# A nanobody against ATP synthase subunit delta

A phenylalanine in a loop is the landmark of this site on ATP synthase subunit delta from Bacteroidota. Beside it runs a helical stretch bearing glycines, a leucine and several acidic residues. The binder is a nanobody, numbered sequentially along its chain rather than by an antibody scheme.

Target sequence: MNQGKIHVRYARALFEAGKEKGILPELHHDMAGLLGLCRDSEEFAGLLGNPVIKNSRKKEILRESLQPFLHAFTLRFVLLVTDNNRENALPGICRDFLDMVRADRGILPVALTTAQPLSSGSLDRIREVLQHETGKEIELTQRIKPEILGGMVLRIEDLQYDGSITTQLKKIRNALEAR

Starting nanobody: QVQLVESGGGLVQAGGSLRLSCAVSGRSILIGMMGWFRQAPGKEREFVATIRWSDGSTLYADSVKGRFTISRDTAKNMVFLQMNSLKIEDTALYYCAVKALVFDSSTGKLTPKAYWGQGTQVTVSS

Backbone model:
């Protein structure tokens, strides 16, 4: 069975449940920590990959070790993965989940070209407007080109994500340039 | 390596307020609980408040109930202590503490450990 496909299935299920329950930050902390443990601990990774240890025994060990340190939903998820004999896929599941969190919070690169440097306050305000309108984390880069004579140009690197986002960003640009 | 950085201490008049912050940094860490303890001159260190990381449940010392509020920001690995209606007897060195599961590279094992900050001074004057 292809472990990559299984990784995505479990990670997607956890990610969607986390969004619905409003606990993505807690799940993010837990999954990042679990991935680090899988990477750094031969003992932990060995437990997950050992086919000789019965599922009931793996679940006991995981519950006893992790219960004080995980959100209850994360612990239930880890035990469910173990019940389905997929515990050896847990590192990949963690990685795929973290990738989904990064994509959900996606960094939207925005290049802002102005004739004169903007104040840090103005840049923060622009970032806040863009974050509000896109729901994404904004990585704002300023470029100074005096030849544009006092206007400003916003360039958003990937406009293929959402046509409605593109329209809203045009409205934001028009409002900022009217000043 | 796990590090705790406290901030927010200082001098305040009785009846005033302060907010303490503590940030935890470290690789391959699962936080179980964080909390605040304090030590006044000539006294033993005493418990102030804790918060369980996973569900946000809290516990307070009787001496601070209703005046102090512990809270957390799981995205930033931070814990806070809002101290209101401060009294002279609240003067102490306030320590942040964390209980976490960590990978100890020197032993090669996962180990539950408690870590303490260096403390931040809170002084309440009349």

Every structure and every effect on binding here is computed, not measured.

That phenylalanine is the target's Phe69. At the start, the binder's Leu30 in CDR1 and Leu101 in CDR3 both rest against it, while binder Ser28 hydrogen-bonds to target Asp40. Each variant is made from the best design so far and compared with it.

1. Is the K99F variant predicted to bind better, worse or the same? Worse. Binder Lys99 in CDR3 only grazes target Phe69, and with phenylalanine in its place the complex cannot be modelled reliably. Two neighboring rings can attract each other, but this position may lack room for a rigid one.

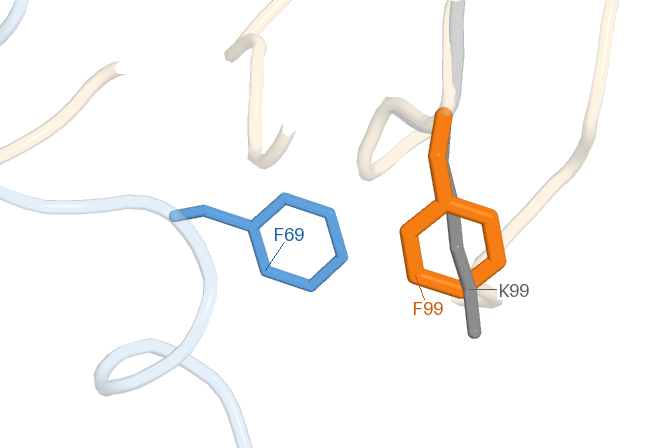
K99F beside target Phe69, overlaid on the earlier pose, with the old side chain gray, the new one orange and target residues blue. Each close-up shows one of several predicted models, with close polar atoms joined by dashes; some don't hold up in repeat predictions, and the text doesn't count them.

2. Is the I29S variant a weaker or stronger predicted partner? Apparently neither. Serine in this CDR1 position brushes target His29 and Gly33 just as isoleucine does, which suggests the isoleucine contributes little. Binder Asn77 loses its hydrogen bond to target His29 at no evident net cost. The starting design stays.

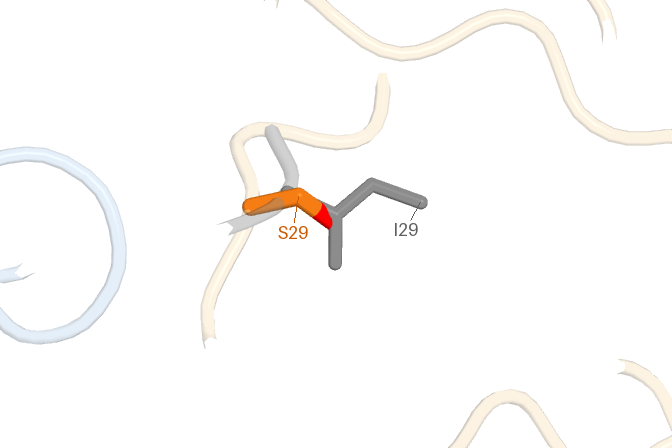
I29S, with no target residue near enough to draw.

3. Does S28D sacrifice predicted binding strength? Yes, it does. Binder Ser28 lies against target Gly36 and hydrogen-bonds to Asp40, whereas the variant finds no dependable pose. Aspartate probably suits the spot poorly because it is larger and brings a negative charge up to another one.

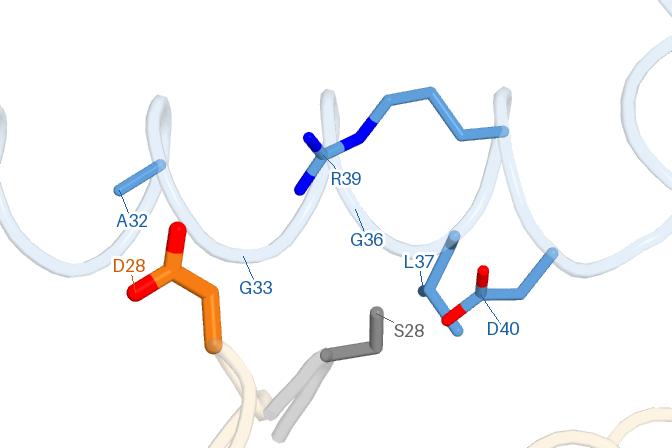
S28D near target Gly36, Arg39 and Asp40.

4. Does L30I strengthen predicted binding? No, binding is expected to weaken. Binder Leu30 nestles among target Asp30, Gly33, Leu37, Phe69 and Leu70, and isoleucine leaves the placement uncertain. The two side chains are equally large and similarly greasy, but isoleucine branches closer to the backbone, so shape is the likely problem.

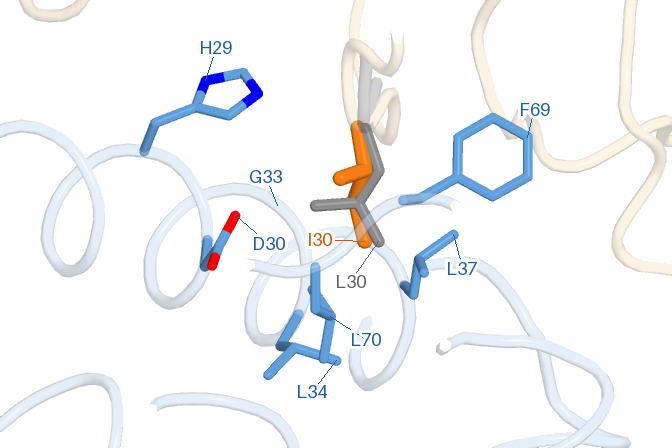
L30I among target Gly33, Leu37, Phe69 and Leu70.

5. With I29F, S54A and P112S together, is predicted binding better, worse or the same? Better. Binder Phe29 still only skims target His29 and Gly33. In CDR2, Ala54 lightly meets target Leu70 and His71, where serine sat against His71. In CDR3, Ser112 grazes target Phe69 as proline did. These faint contacts do not explain the gain, and no single swap can claim it. All three are carried forward.

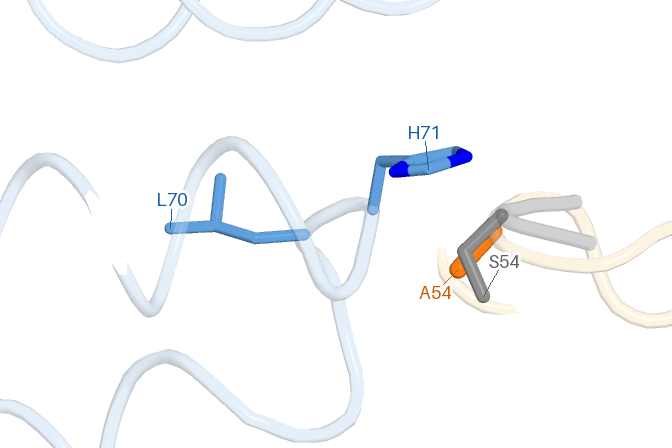
S54A beside target Leu70 and His71.

6. Does K99S make a weaker or stronger partner in the model? Neither, it appears. Serine gives up the lysine's slight touch on target Phe69, while binder Leu101 gains contact with target Leu37. The positive charge thus seems dispensable, and the earlier trouble with phenylalanine looks more like a matter of bulk. Lys99 stays.

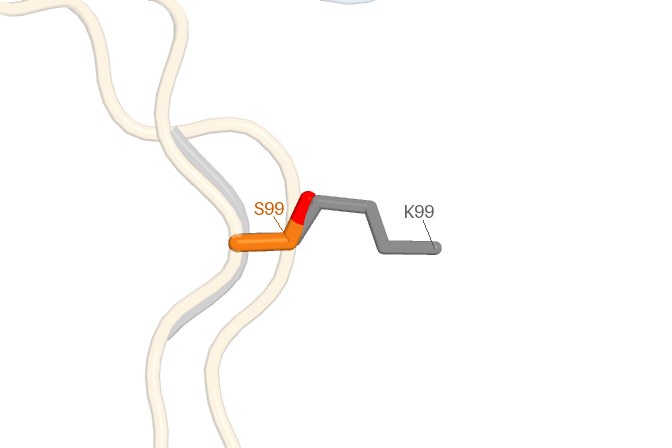
K99S, with no target residue within drawing range.

7. Do S28I and G32L sacrifice computed binding strength? Yes, a great deal. Isoleucine removes the hydroxyl of binder Ser28, which here hydrogen-bonds to target Asp40 and to the backbone of Gly36. Leucine adds bulk where binder Gly32 passes close to target Pro68 and Phe69. No convincing complex emerges, and either swap could be crowding CDR1.

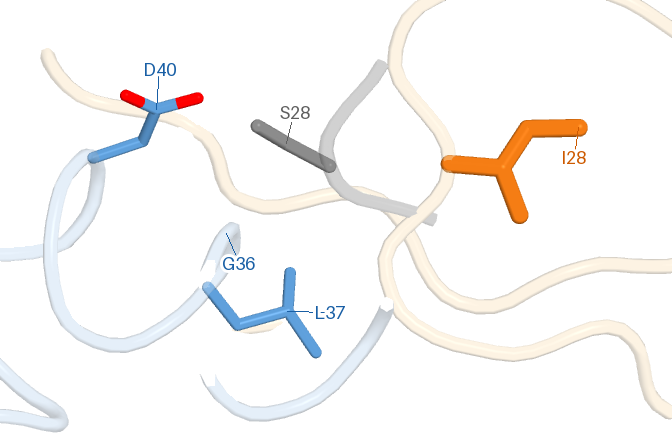
S28I overlaid on the earlier pose, near target Gly36, Leu37 and Asp40.

8. Do I31P, A54D and S112L strengthen predicted binding? No, it becomes far weaker. Binder Ile31 leans on target His29 and hydrogen-bonds to it through the backbone, which proline would stiffen and deprive of an amide hydrogen. Aspartate puts a charge by target Leu70 and His71, and leucine adds bulk by Phe69. The pose becomes unreliable, and the blame cannot be divided.

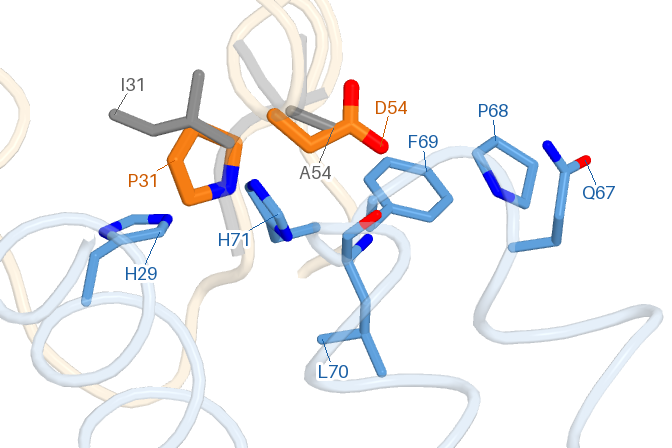
A54D and I31P overlaid on the earlier pose, with target His29, Phe69, Leu70 and His71.

9. Is the variant with S28E, W53N and L101W expected to be better, worse or the same? Far worse, with no trustworthy pose. Glutamate brings an acid toward target Asp40, echoing S28D. Asparagine removes the CDR2 tryptophan resting on target His29, and a tryptophan replaces the leucine against target Phe69. Charge repulsion is plausible, but these swaps are not tested apart.

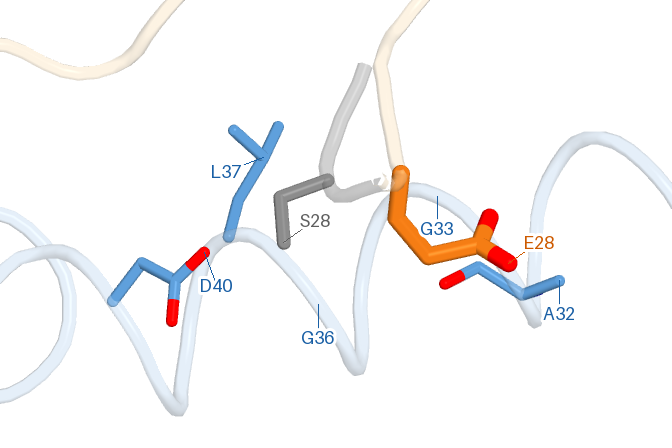
S28E overlaid on the earlier pose, near target Gly36 and Asp40.

10. Do L30I, L101F and S112D make a weaker or stronger predicted partner? Much weaker, it appears. Both binder leucines that meet target Phe69 change shape, an acid arrives near the same ring, and the binder no longer settles clearly. L30I is already unfavorable alone, so this says little about the other two swaps.

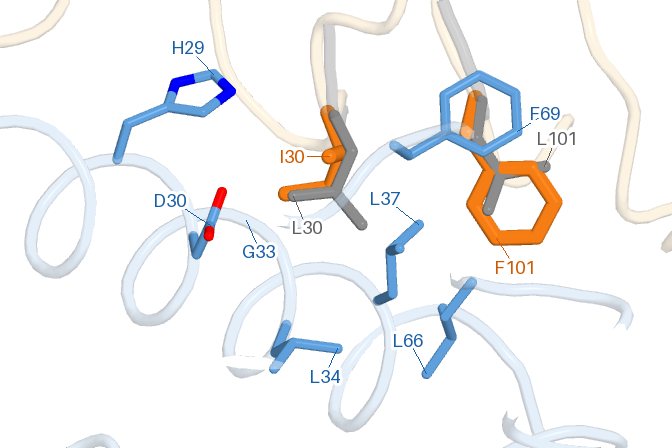
L30I and L101F overlaid on the earlier pose, with target Gly33, Leu37 and Phe69.

11. Do G32Y, A100F and K109M sacrifice modelled binding strength? Yes, heavily. Binder Gly32 and Ala100 both skirt target Phe69, and binder Lys109 has a glancing contact with target Glu43. The variant cannot be placed with any certainty. Two new rings may overfill the space around Phe69, though losing a positive charge near the glutamate could also matter.

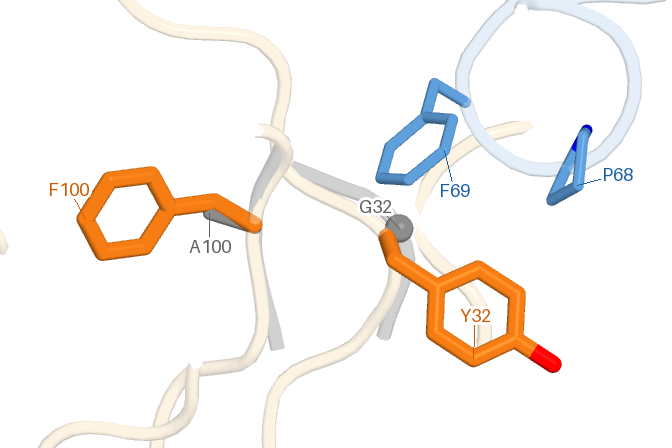
G32Y and A100F near target Pro68 and Phe69.

12. Do S28Y, A54L and K109Y strengthen computed binding? No, it weakens sharply, and the pose is left in doubt. Large side chains replace small ones at binder position 28, facing target Gly36 and Asp40, and at position 54, facing Leu70 and His71. The charge near target Glu43 also goes. Crowding is a reasonable guess, but it cannot be pinned on one swap.

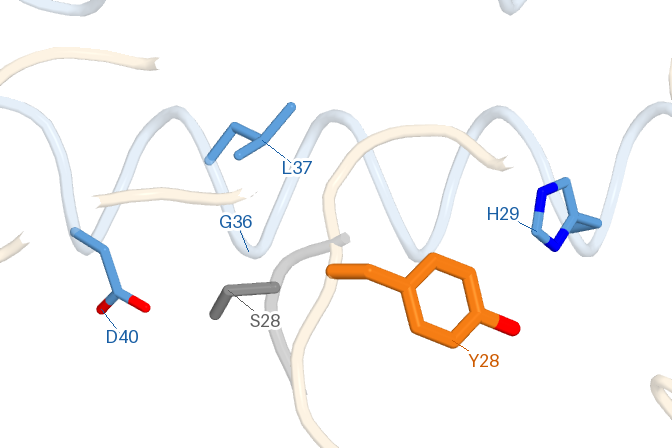
S28Y overlaid on the earlier pose, near target Gly36, Leu37 and Asp40.

13. Are L30F, R52K and L101Y together predicted to be better, worse or the same? Far worse. Aromatic rings replace both leucines against target Phe69, and lysine replaces the CDR2 arginine that brushes target Gln67. No credible arrangement results. The surface around Phe69 may prefer compact aliphatic partners, although the arginine's loss clouds that reading.

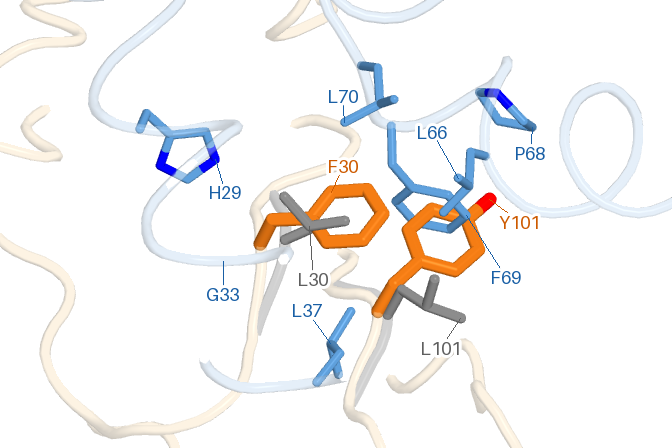
L30F and L101Y overlaid on the earlier pose, with target Leu37, Phe69 and Leu70.

14. Is the W53A variant a weaker or stronger predicted partner? Stronger, it appears. Binder Trp53 rests on target His29, whereas alanine merely grazes His71, and binder Ile31 loses its backbone hydrogen bond to His29. In exchange, binder Leu30 reaches target Leu34 and binder Leu101 reaches target Leu37. Removing the large ring may let these leucines settle more closely against the helix. The swap is kept.

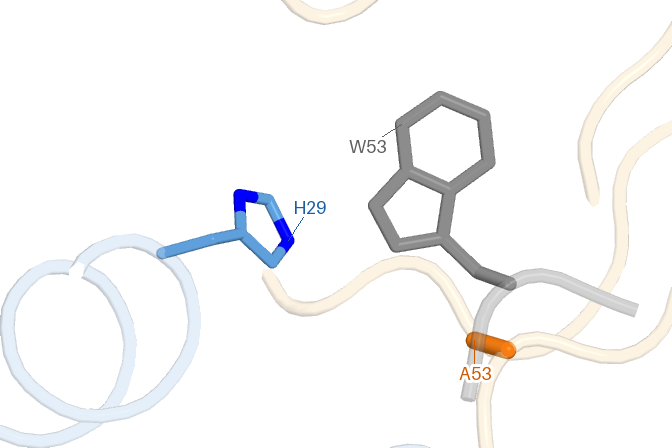
W53A beside target His29.

15. Does V102A sacrifice predicted binding strength? No, strength improves. Binder Val102 in CDR3 has only a slight contact with target Leu37, and alanine has no lasting one. Binder Ser28 gains packing against target Asp40, while binder Leu30 and Ala75 let go of target Leu34 and Pro25 respectively. These small shifts offer no clear explanation. Ala102 is carried forward.

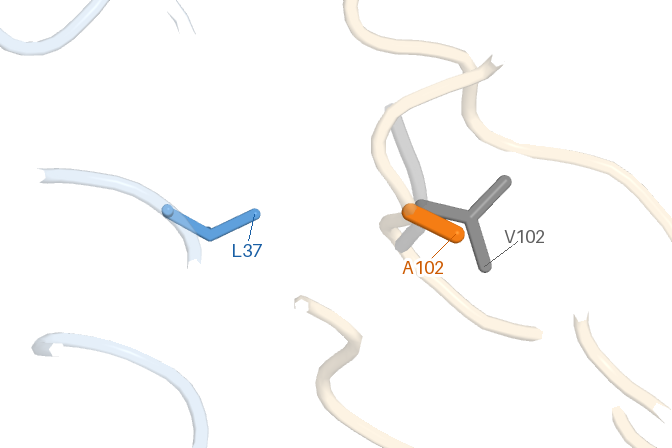
V102A near target Leu37.

16. Do I31Y and S112P strengthen predicted binding? Yes, they do. Binder Tyr31 only brushes target Phe69, where isoleucine brushed both Phe69 and His29. The restored Pro112 now sits against Phe69, a pairing that suits proline's nonpolar ring. Binder Phe29 also comes to lie along target Gly36, Leu37 and Asp40, while binder Ser28 loses its hydrogen bonds there. The new packing plausibly outweighs those bonds, though the credit cannot be split between the swaps. Both are kept.

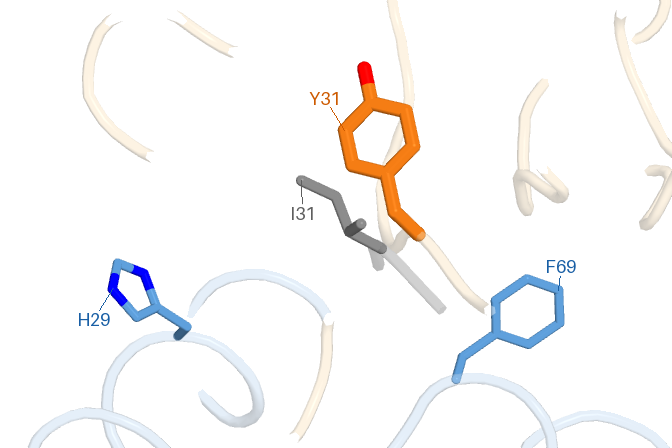
I31Y with target His29 and Phe69.

17. Is the A54T variant predicted to bind better, worse or the same? Far worse. Binder Ala54 now fits against target Leu70 and His71, whereas threonine meets Phe69 and Leu70, and the pose shifts. Binder Leu30 gains target Asp30 and Leu37, and binder Tyr31 gains target His29, but binder Phe29 leaves target Gly36, Leu37 and Asp40. The branched side chain seems too bulky here, and the cost is felt as far away as CDR1. Ala54 stays.

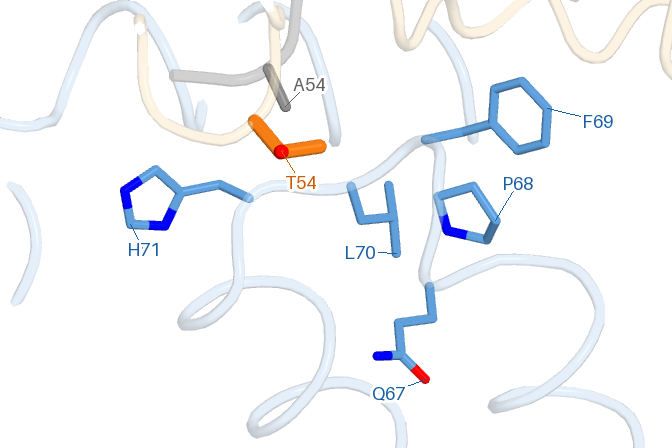
A54T beside target Phe69, Leu70 and His71.

The best design overall comes from variant 16 and carries I29F, I31Y, W53A, S54A and V102A, with the original proline back at position 112. It is predicted to bind far better than the start, with a confidently modelled interface.

Final nanobody: QVQLVESGGGLVQAGGSLRLSCAVSGRSFLYGMMGWFRQAPGKEREFVATIRAADGSTLYADSVKGRFTISRDTAKNMVFLQMNSLKIEDTALYYCAVKALAFDSSTGKLTPKAYWGQGTQVTVSS

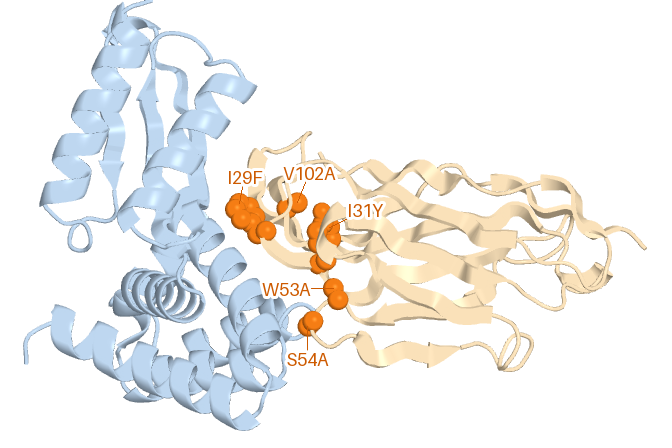
The final complex, with the target pale blue, the binder pale orange and side chains that differ from the start as orange spheres.

What does this target want from a binder? The predictions favor a close, largely nonpolar fit around target Phe69 and Leu37. Binder Leu30, Leu101, Pro112 and Lys99 surround Phe69, while Phe29, Leu101 and Leu110 cover Leu37. Leucine is favored over isoleucine at position 30, and the final model suits an aromatic ring at 29, lying over target Gly36. Small side chains are favored at binder positions 53, 54 and 102.

Polar contacts complete the modelled interface, although none is tested by a swap of its own. Binder Arg27 forms a salt bridge with target Asp40, binder Arg52 hydrogen-bonds to the backbone of target Gln67, Pro68 and Leu70, and binder Leu110 makes a backbone hydrogen bond with target Glu43. The starting contacts with target His29 appear expendable.

The predictions disfavor aspartate at binder position 28, threonine at 54 and phenylalanine at 99. Larger residues at 28, 30, 32, 100 and 101 also fare poorly, but that evidence comes mostly from combined swaps and is less certain.